Side-chain substitutions in an antibody Fv against TolA

The starting design is an antibody Fv modelled against the cell envelope integrity protein TolA from Salmonella enterica. Its heavy chain rests mainly on one target helix, while its light chain meets the far end of that helix and nearby loops.

Target sequence: MMMAGLKIFRLMPFFLFLLAGSSSAAGDEANETDIINYTKVLKITIKNTGGSVFNAYKGKSCVLKMHIARDGSLLGFSTESGTPDLCNKLSDVMHNIKKLPAPPSDAIYDKFRDTHLSFTP

Starting design: VH: QVQLVQSGAEVKKPGASVKVSCKASGYNFGVSFINWMRQAPGQGLEWMGWILPGYDLITYADKFQGRVTFTLDTSISTAYMELSRLRSDDTAVYYCARSDLNYDNPHLVDIWGQGTLVTVSS VL: DVVMTQSPLSLPVTLGQPASISCRSSQSLLDSDGDTLLHWYLQKPGQSPQLLIYEVSNRFSGVPDRFSGSGSGTDFTLKISRVEAEDVGVYYCMQTLDLPFTFGQGTKLEIK

A model of the two together, with the target as the first chain:
């Protein structure tokens, strides 16, 4: 069997959705792999910042809107939809985040500077 | 083939520092976490933290916060772990191990270095 | 921290006989995607750990089919259908749901 088999399949529906909204503003376009990986990095960072706070909300989701600077500074955020209690906890965690990992390229920055993230702890 | 090759064994005195290297080959260094673990003689495994090259994402386990530093030299695909203010109970085999960000579960640790014995004695 | 508890800690087995190792976690290892983040490693004498089973039941590449994993929630089992001499070593379960990643204490399998 392939190394990650069915796990890669589980990510592909989200990846395909994100690609439908992709656009390039710079000379170099963000490729699909880089978009997926930076999304994972953002989710990992938020989950780690919250730690055990999210344990009660496994299997729930909240859509998070973020404004991110080129250096990773969190310029603003809001929760838009999802499980209300999770969104409240996510908002509390986001207030403790000053800086996220920086976008690895100008192309990724252009894609993610104003972005929506489906957060599922 | 995917490999992580670590620096050789070290003997240190209490209060010194040690820096262990981990050279990666056979995969994209920038999209895999490098985890650091240690194993004291005759004991189990302990996670020390990880670093994701290319994203400046570093997490240290609380037990080591303030004594451990992870760094990189991306030009030679090498990660480093430096542990300072060594004590005798830091005697252990230190491992680097990767987690591939491209996997569905980017936390899965699949490939380990051969280990570096660090002995701390007076 | 998630506490991982293995039993037995010492497992002498007759060559060719089955072996079973239990691992229990202090909390569910089910993630939001429906995956259970429990993995098994073998550390052979003098070697670094090697991945055997990931996410409860998936054999890693090159791992013989005599190794199988099962379980859910907080209770997990590694089975070896016919123990071979090369299976000697210490078996660890590991969780990767929450940081810090944690391991069970290890189960030393030896041929009696």

All structures and outcomes here express a computer model's judgment of the interface, and none comes from an experiment. Residues are numbered sequentially along each chain, not by an antibody scheme. Binder residues are marked heavy or light, and the rest belong to TolA.

Heavy Leu101, in CDR-H3, lies against target Asn37, Lys40 and Val41. Its backbone and that of heavy Tyr103 hydrogen-bond to Lys40, while heavy Asn102 bonds to Asn37. Heavy Phe33 covers Ile44, and heavy Tyr55 nestles against Tyr38, Val41 and Pro104. Light Ser32 hydrogen-bonds to Thr120, the backbone of light Leu97 bonds to Lys47, and light Asp98 forms a salt bridge with Lys58. Each candidate is built from, and compared with, the best design so far, called the reference.

Candidate 1, light Asp33Glu, is predicted to bind about as tightly as the starting design. The aspartate in CDR-L1 has no stable partner, and the longer glutamate only grazes Thr120, while light Ser32 loses a hydrogen bond to that threonine. The substitution is not kept.

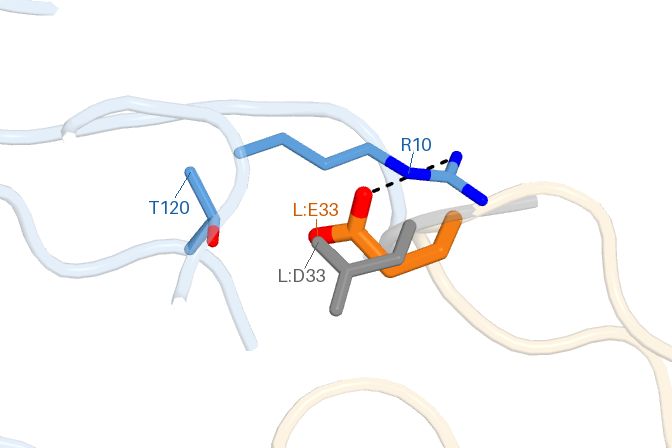
Light Asp33Glu, with the old side chain in gray, the new one in orange, and target Arg10 and Thr120 in blue. Dashes in these pictures mark polar contacts in a single prediction; only those that persist from model to model count as bonds in the text.

Candidate 2, heavy Trp50Lys + light Asp35Glu, is predicted to bind more weakly. The tryptophan in CDR-H2 brushes Ile44 and Asn48, whereas the lysine finds no lasting contact, and neither acid at light 35 engages the target. Heavy Leu101 also loses Val41, and light Ser32 and light Leu97 lose hydrogen bonds. The large ring may support the surrounding interface, although its removal is not tested alone.

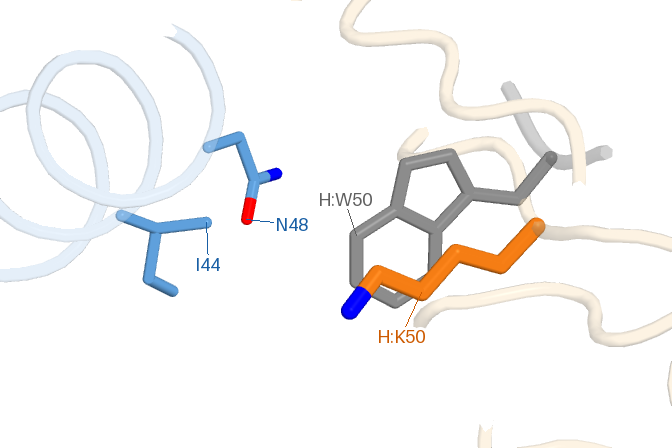
Heavy Trp50Lys with target Ile44 and Asn48.

With heavy Leu101Ile + light Leu97Phe, candidate 3 is predicted to bind much more weakly. Both leucines contact the helix in the reference, one around Lys40 and the other at Lys47. The variant has no reliable placement on TolA, so its contacts cannot show which substitution does the damage.

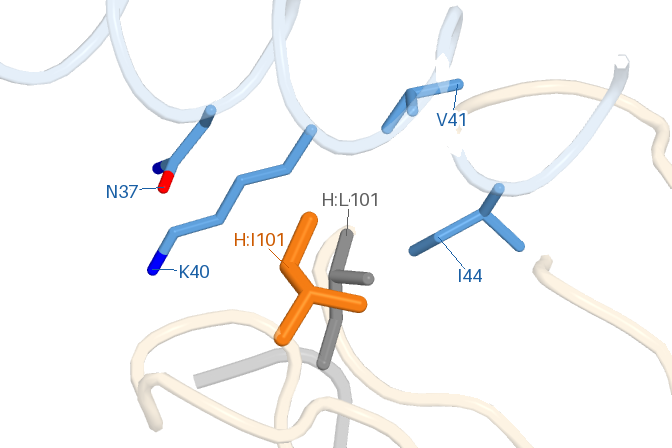
Heavy Leu101Ile beside target Asn37, Lys40, Val41 and Ile44.

Candidate 4 carries heavy Leu101Thr + light Asp35Tyr and is also predicted to bind far more weakly. Its position on the target is uncertain. Threonine is shorter and more polar than leucine and plausibly covers the helix less well, but the tyrosine, at a previously unengaged position, could contribute too.

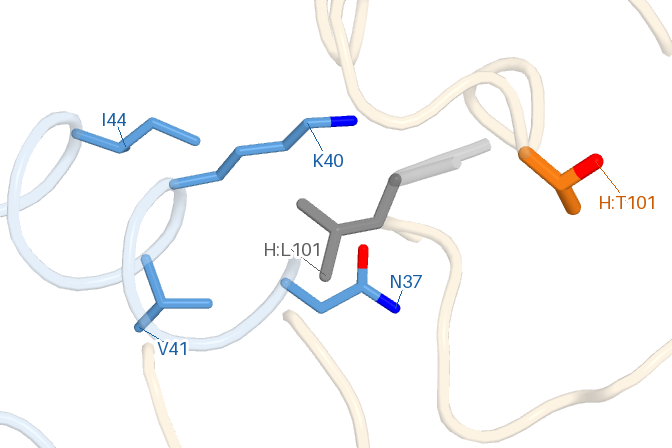
Heavy Leu101Thr laid onto the reference pose, with target Asn37, Lys40, Val41 and Ile44.

Heavy Leu57Glu + heavy Leu101Ile gives candidate 5, which is predicted to bind more weakly. Heavy 57 trades glancing contacts with Val41, Ile44 and Thr45 for packing against Pro101. The isoleucine keeps Asn37 and the backbone bond to Lys40, but no longer packs against Lys40 or Val41. The Fv shifts, bringing heavy Leu52 onto Val41, heavy Pro106 onto Ile44 and heavy Tyr55 into a backbone bond with Ala102. These gains apparently fail to offset the lost packing and the hydrogen bonds lost to Asn37, Lys47 and Thr120.

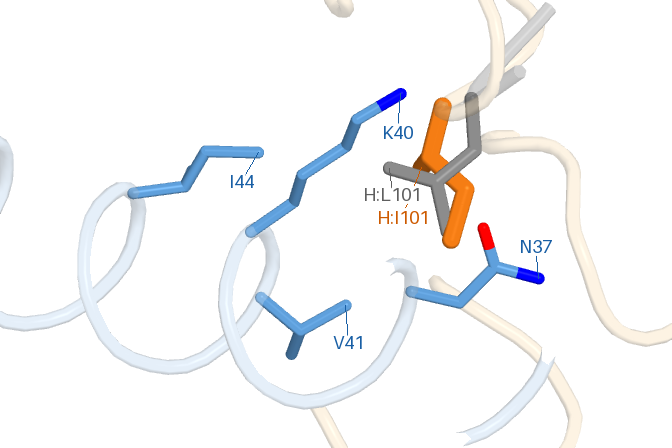
Heavy Leu101Ile among target Asn37, Lys40, Val41 and Ile44.

Candidate 6, heavy Leu101His alone, is predicted to bind much more weakly. No dependable bound arrangement emerges, and here a single substitution is responsible. A flat, polar imidazole is probably a poor replacement for leucine against Val41 and the hydrocarbon stem of Lys40.

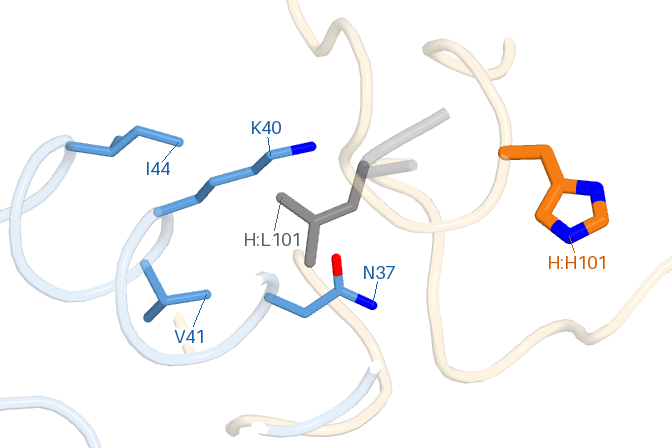
Heavy Leu101His superimposed on the reference pose, with target Asn37, Lys40, Val41 and Ile44.

In candidate 7, heavy Asn102Ser + light Asp98Glu + light Leu99Val leaves predicted binding about the same. The serine loses the hydrogen bond to Asn37, the glutamate exchanges the Lys58 salt bridge for a hydrogen bond to Asn55, and the valine settles against Asn48, which the leucine only skims. The Fv moves and gives up bonds to Thr120 and Lys47. Gains and losses seem to cancel, and the reference stands.

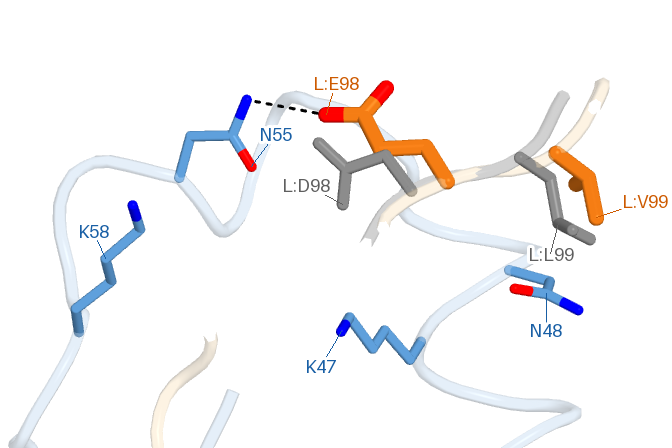
Light Asp98Glu and light Leu99Val with target Lys47, Asn48, Asn55 and Lys58.

Candidate 8, heavy Tyr103Leu + light Asp35Tyr + light Tyr54Trp, is likewise predicted to bind about as tightly as the reference. Heavy 103 keeps its bond to Lys40, as a backbone interaction can when the side chain changes. The framework position light 54 stays unengaged. In a shifted pose, light Tyr35 and light Asp33 meet Arg10 and heavy Thr59 bonds to Asn48. The added contacts bring no clear advantage, and nothing is carried forward.

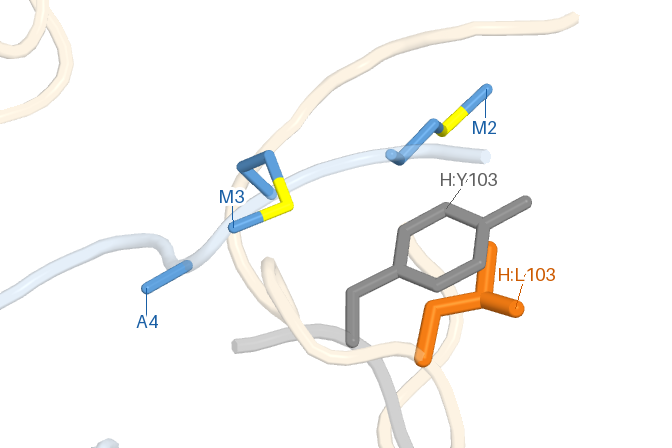
Heavy Tyr103Leu with target Met2, Met3 and Ala4.

Heavy Leu101Ile on its own, candidate 9, is predicted to bind far more weakly. Packing against Lys40 and Val41 again disappears, the Fv shifts, and light Leu97 loses its bond to Lys47. Isoleucine matches leucine in size and is similarly hydrophobic, but it branches closer to the backbone, so this site appears to select for shape.

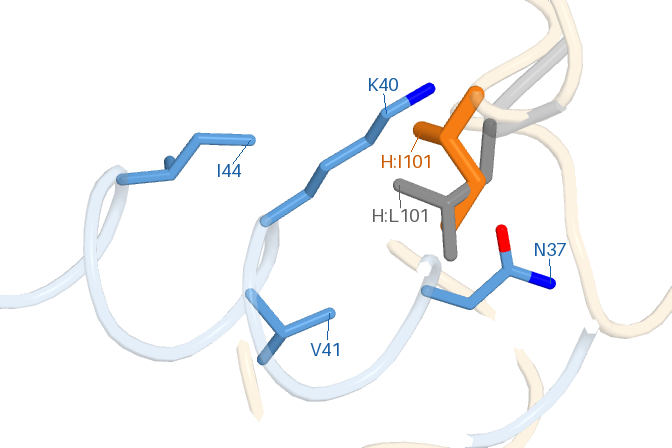
Heavy Leu101Ile and target Asn37, Lys40, Val41 and Ile44.

Candidate 10, light Leu97Glu, is predicted to bind more tightly. This CDR-L3 position retains its backbone bond to Lys47, and the new carboxylate forms salt bridges with both Lys47 and Lys58. Light Asp98 gives up its own bridge to Lys58, and heavy Asp104 gains a bond to the backbone of Lys7. Placing a negative charge between two lysines is the likely source of the improvement. This candidate becomes the reference.

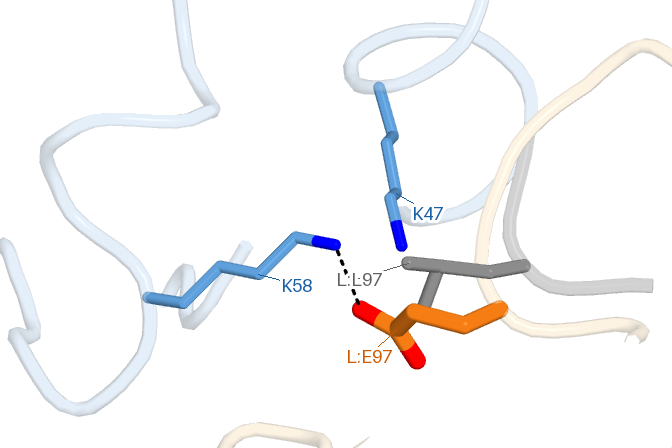
Light Leu97Glu with target Lys47 and Lys58.

For candidate 11, heavy Asn102Asp + light Tyr54Trp + light Asp98Thr, the prediction is weaker binding. Heavy 102 still bonds to Asn37 but loses a backbone bond to Lys40 that is present in the new reference. Light 54 moves from Met3 to Ala4 and Gly5, and light 98 loses a faint contact with Asn55. These modest changes do not single out a cause.

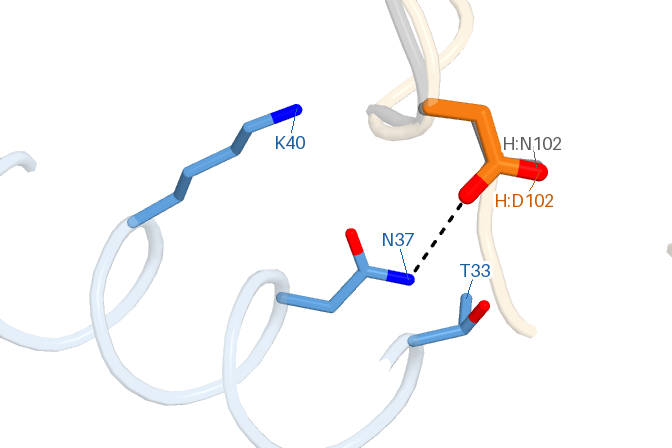
Heavy Asn102Asp with target Thr33, Asn37 and Lys40.

Light Leu30Ile, candidate 12, makes no appreciable difference to predicted binding. Either side chain only brushes Lys58. Heavy Asp104 loses its hydrogen bond and packing with Lys7, which suggests that those contacts matter little. The reference is unchanged.

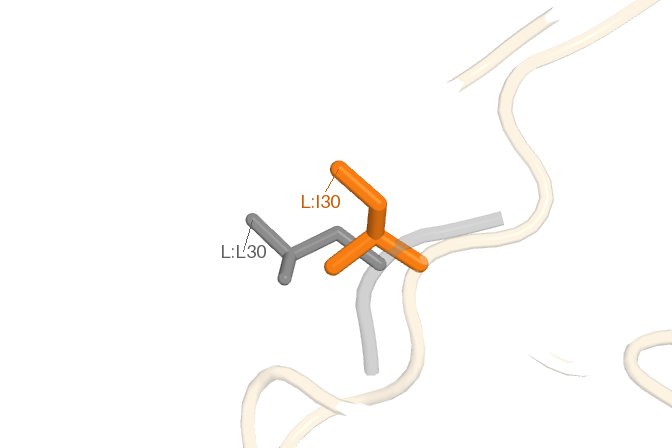
Light Leu30Ile, with no target residue near enough to draw.

Candidate 13, heavy Leu52Trp + light Asp35Ile, is predicted to bind much more weakly. In the reference, heavy Leu52 sits at the edge of Val41 and light Asp35 now forms a salt bridge with Lys7. The variant cannot be placed with confidence. Tryptophan may crowd the helix, and isoleucine cannot pair with a charge, but the two effects are not separated.

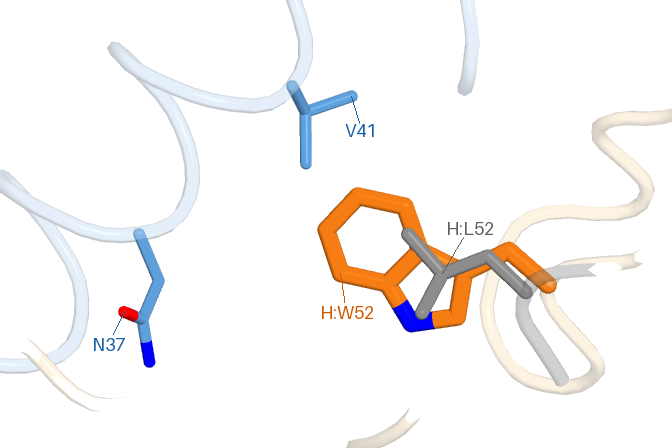
Heavy Leu52Trp with target Asn37 and Val41.

Combining heavy Tyr103Arg + light Asp98Glu, candidate 14 is predicted to bind more tightly. The arginine keeps the backbone bond to Lys40 and drops the tyrosine's packing against Ala4, while heavy Asp104 loses its bond to Lys7. The longer acid at light 98 turns a marginal contact with Asn55 into a hydrogen bond. That reach may help now that light Glu97 holds Lys58, which loses its salt bridge in candidate 7, but neither substitution can be credited alone. Both pass into the new reference.

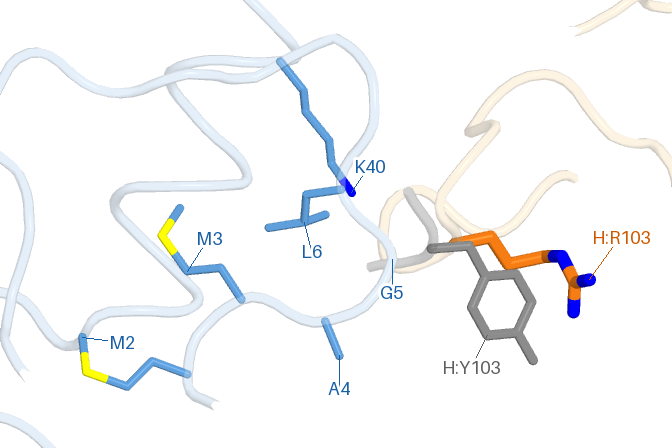
Heavy Tyr103Arg with target Met2 through Leu6 and Lys40.

Candidate 15, light Phe101His, is predicted to bind much as the reference does. Neither ring at this CDR-L3 position makes a persistent contact with TolA, and the phenylalanine stays.

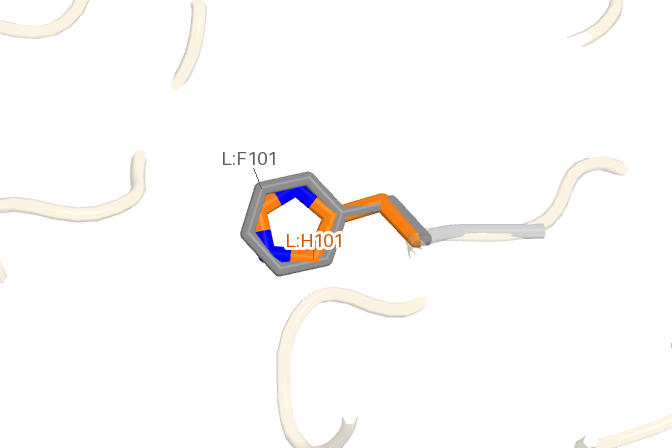
Light Phe101His, with no target residue within drawing distance.

Candidate 16 introduces heavy Asn102Gln + light Leu29Val + light Asp33Glu and is predicted to bind more tightly. The glutamine replaces a hydrogen bond to Asn37 with slight contacts to Thr33, Asn37 and Lys40, and neither light position steadily touches the target before or after. The contacts do not explain the gain. All three substitutions enter the reference.

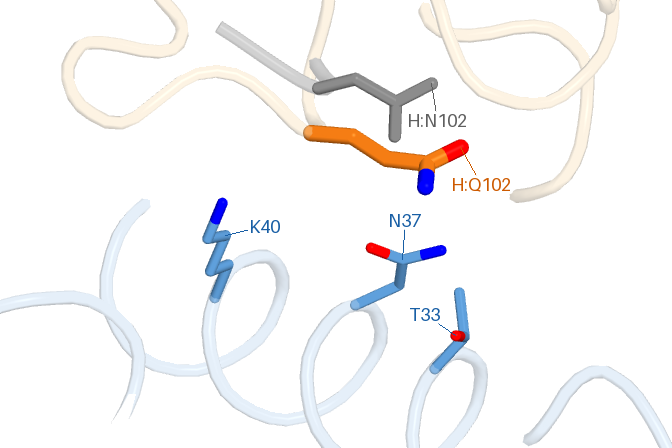
Heavy Asn102Gln with target Thr33, Asn37 and Lys40.

Candidate 17, heavy Tyr55Val + heavy Leu101Thr + light Glu97Tyr, is predicted to bind far more weakly. It removes the ring that meets Tyr38, Val41 and Pro104, the leucine on the helix, and the charge between Lys47 and Lys58. No trustworthy pose results, and any of these losses could contribute.

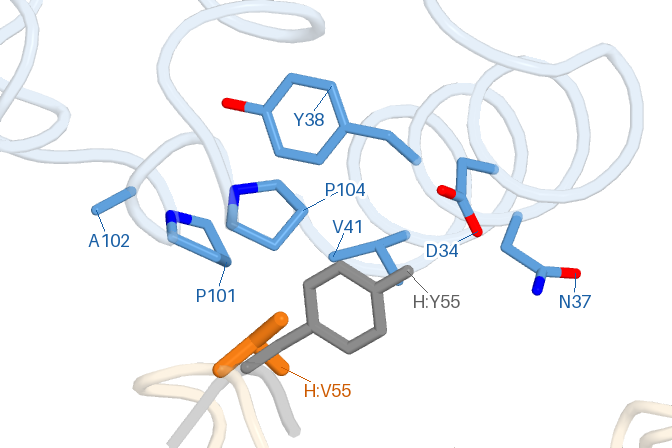
Heavy Tyr55Val laid onto the reference pose, with target residues including Tyr38, Val41 and Pro104.

The best design is candidate 16, which is predicted to bind much more tightly than the start and has a confidently modelled interface. It carries heavy Asn102Gln + heavy Tyr103Arg + light Leu29Val + light Asp33Glu + light Leu97Glu + light Asp98Glu.

Final design: VH: QVQLVQSGAEVKKPGASVKVSCKASGYNFGVSFINWMRQAPGQGLEWMGWILPGYDLITYADKFQGRVTFTLDTSISTAYMELSRLRSDDTAVYYCARSDLQRDNPHLVDIWGQGTLVTVSS VL: DVVMTQSPLSLPVTLGQPASISCRSSQSVLDSEGDTLLHWYLQKPGQSPQLLIYEVSNRFSGVPDRFSGSGSGTDFTLKISRVEAEDVGVYYCMQTEELPFTFGQGTKLEIK

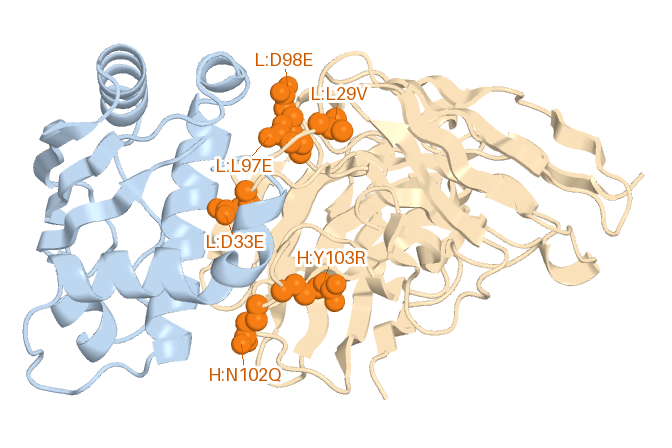
The final complex, with TolA in pale blue, the Fv in pale orange, and side chains that differ from the start as orange spheres.

Against TolA, the predictions favor closely fitted hydrophobic packing along the helix, with acidic side chains at its far end. The clearest preference is for leucine at heavy 101, against Asn37, Lys40 and Val41. Around it in the final model, heavy Tyr55 covers Tyr38, Val41 and Pro104, heavy Leu57 meets Pro101, and the rings of heavy Phe33, heavy Trp50 and heavy His107 gather on Ile44. Heavy 103 bonds to Lys40 through its backbone and accepts varied side chains.

On the light chain, the predictions favor glutamate at light 97 to pair with Lys47 and Lys58 and, less certainly, glutamate at light 98 to reach Asn55. Light Leu99 against Asn48, light Ser32 at Thr120 and the backbone of light Leu30 at Lys58 complete the interface. The chief substitutions to avoid are β-branched or polar residues at heavy 101. Lysine at heavy 50 and tryptophan at heavy 52 are also suspect, although each appears only alongside another change. Extra contacts with the target's N-terminal segment offer no consistent predicted benefit.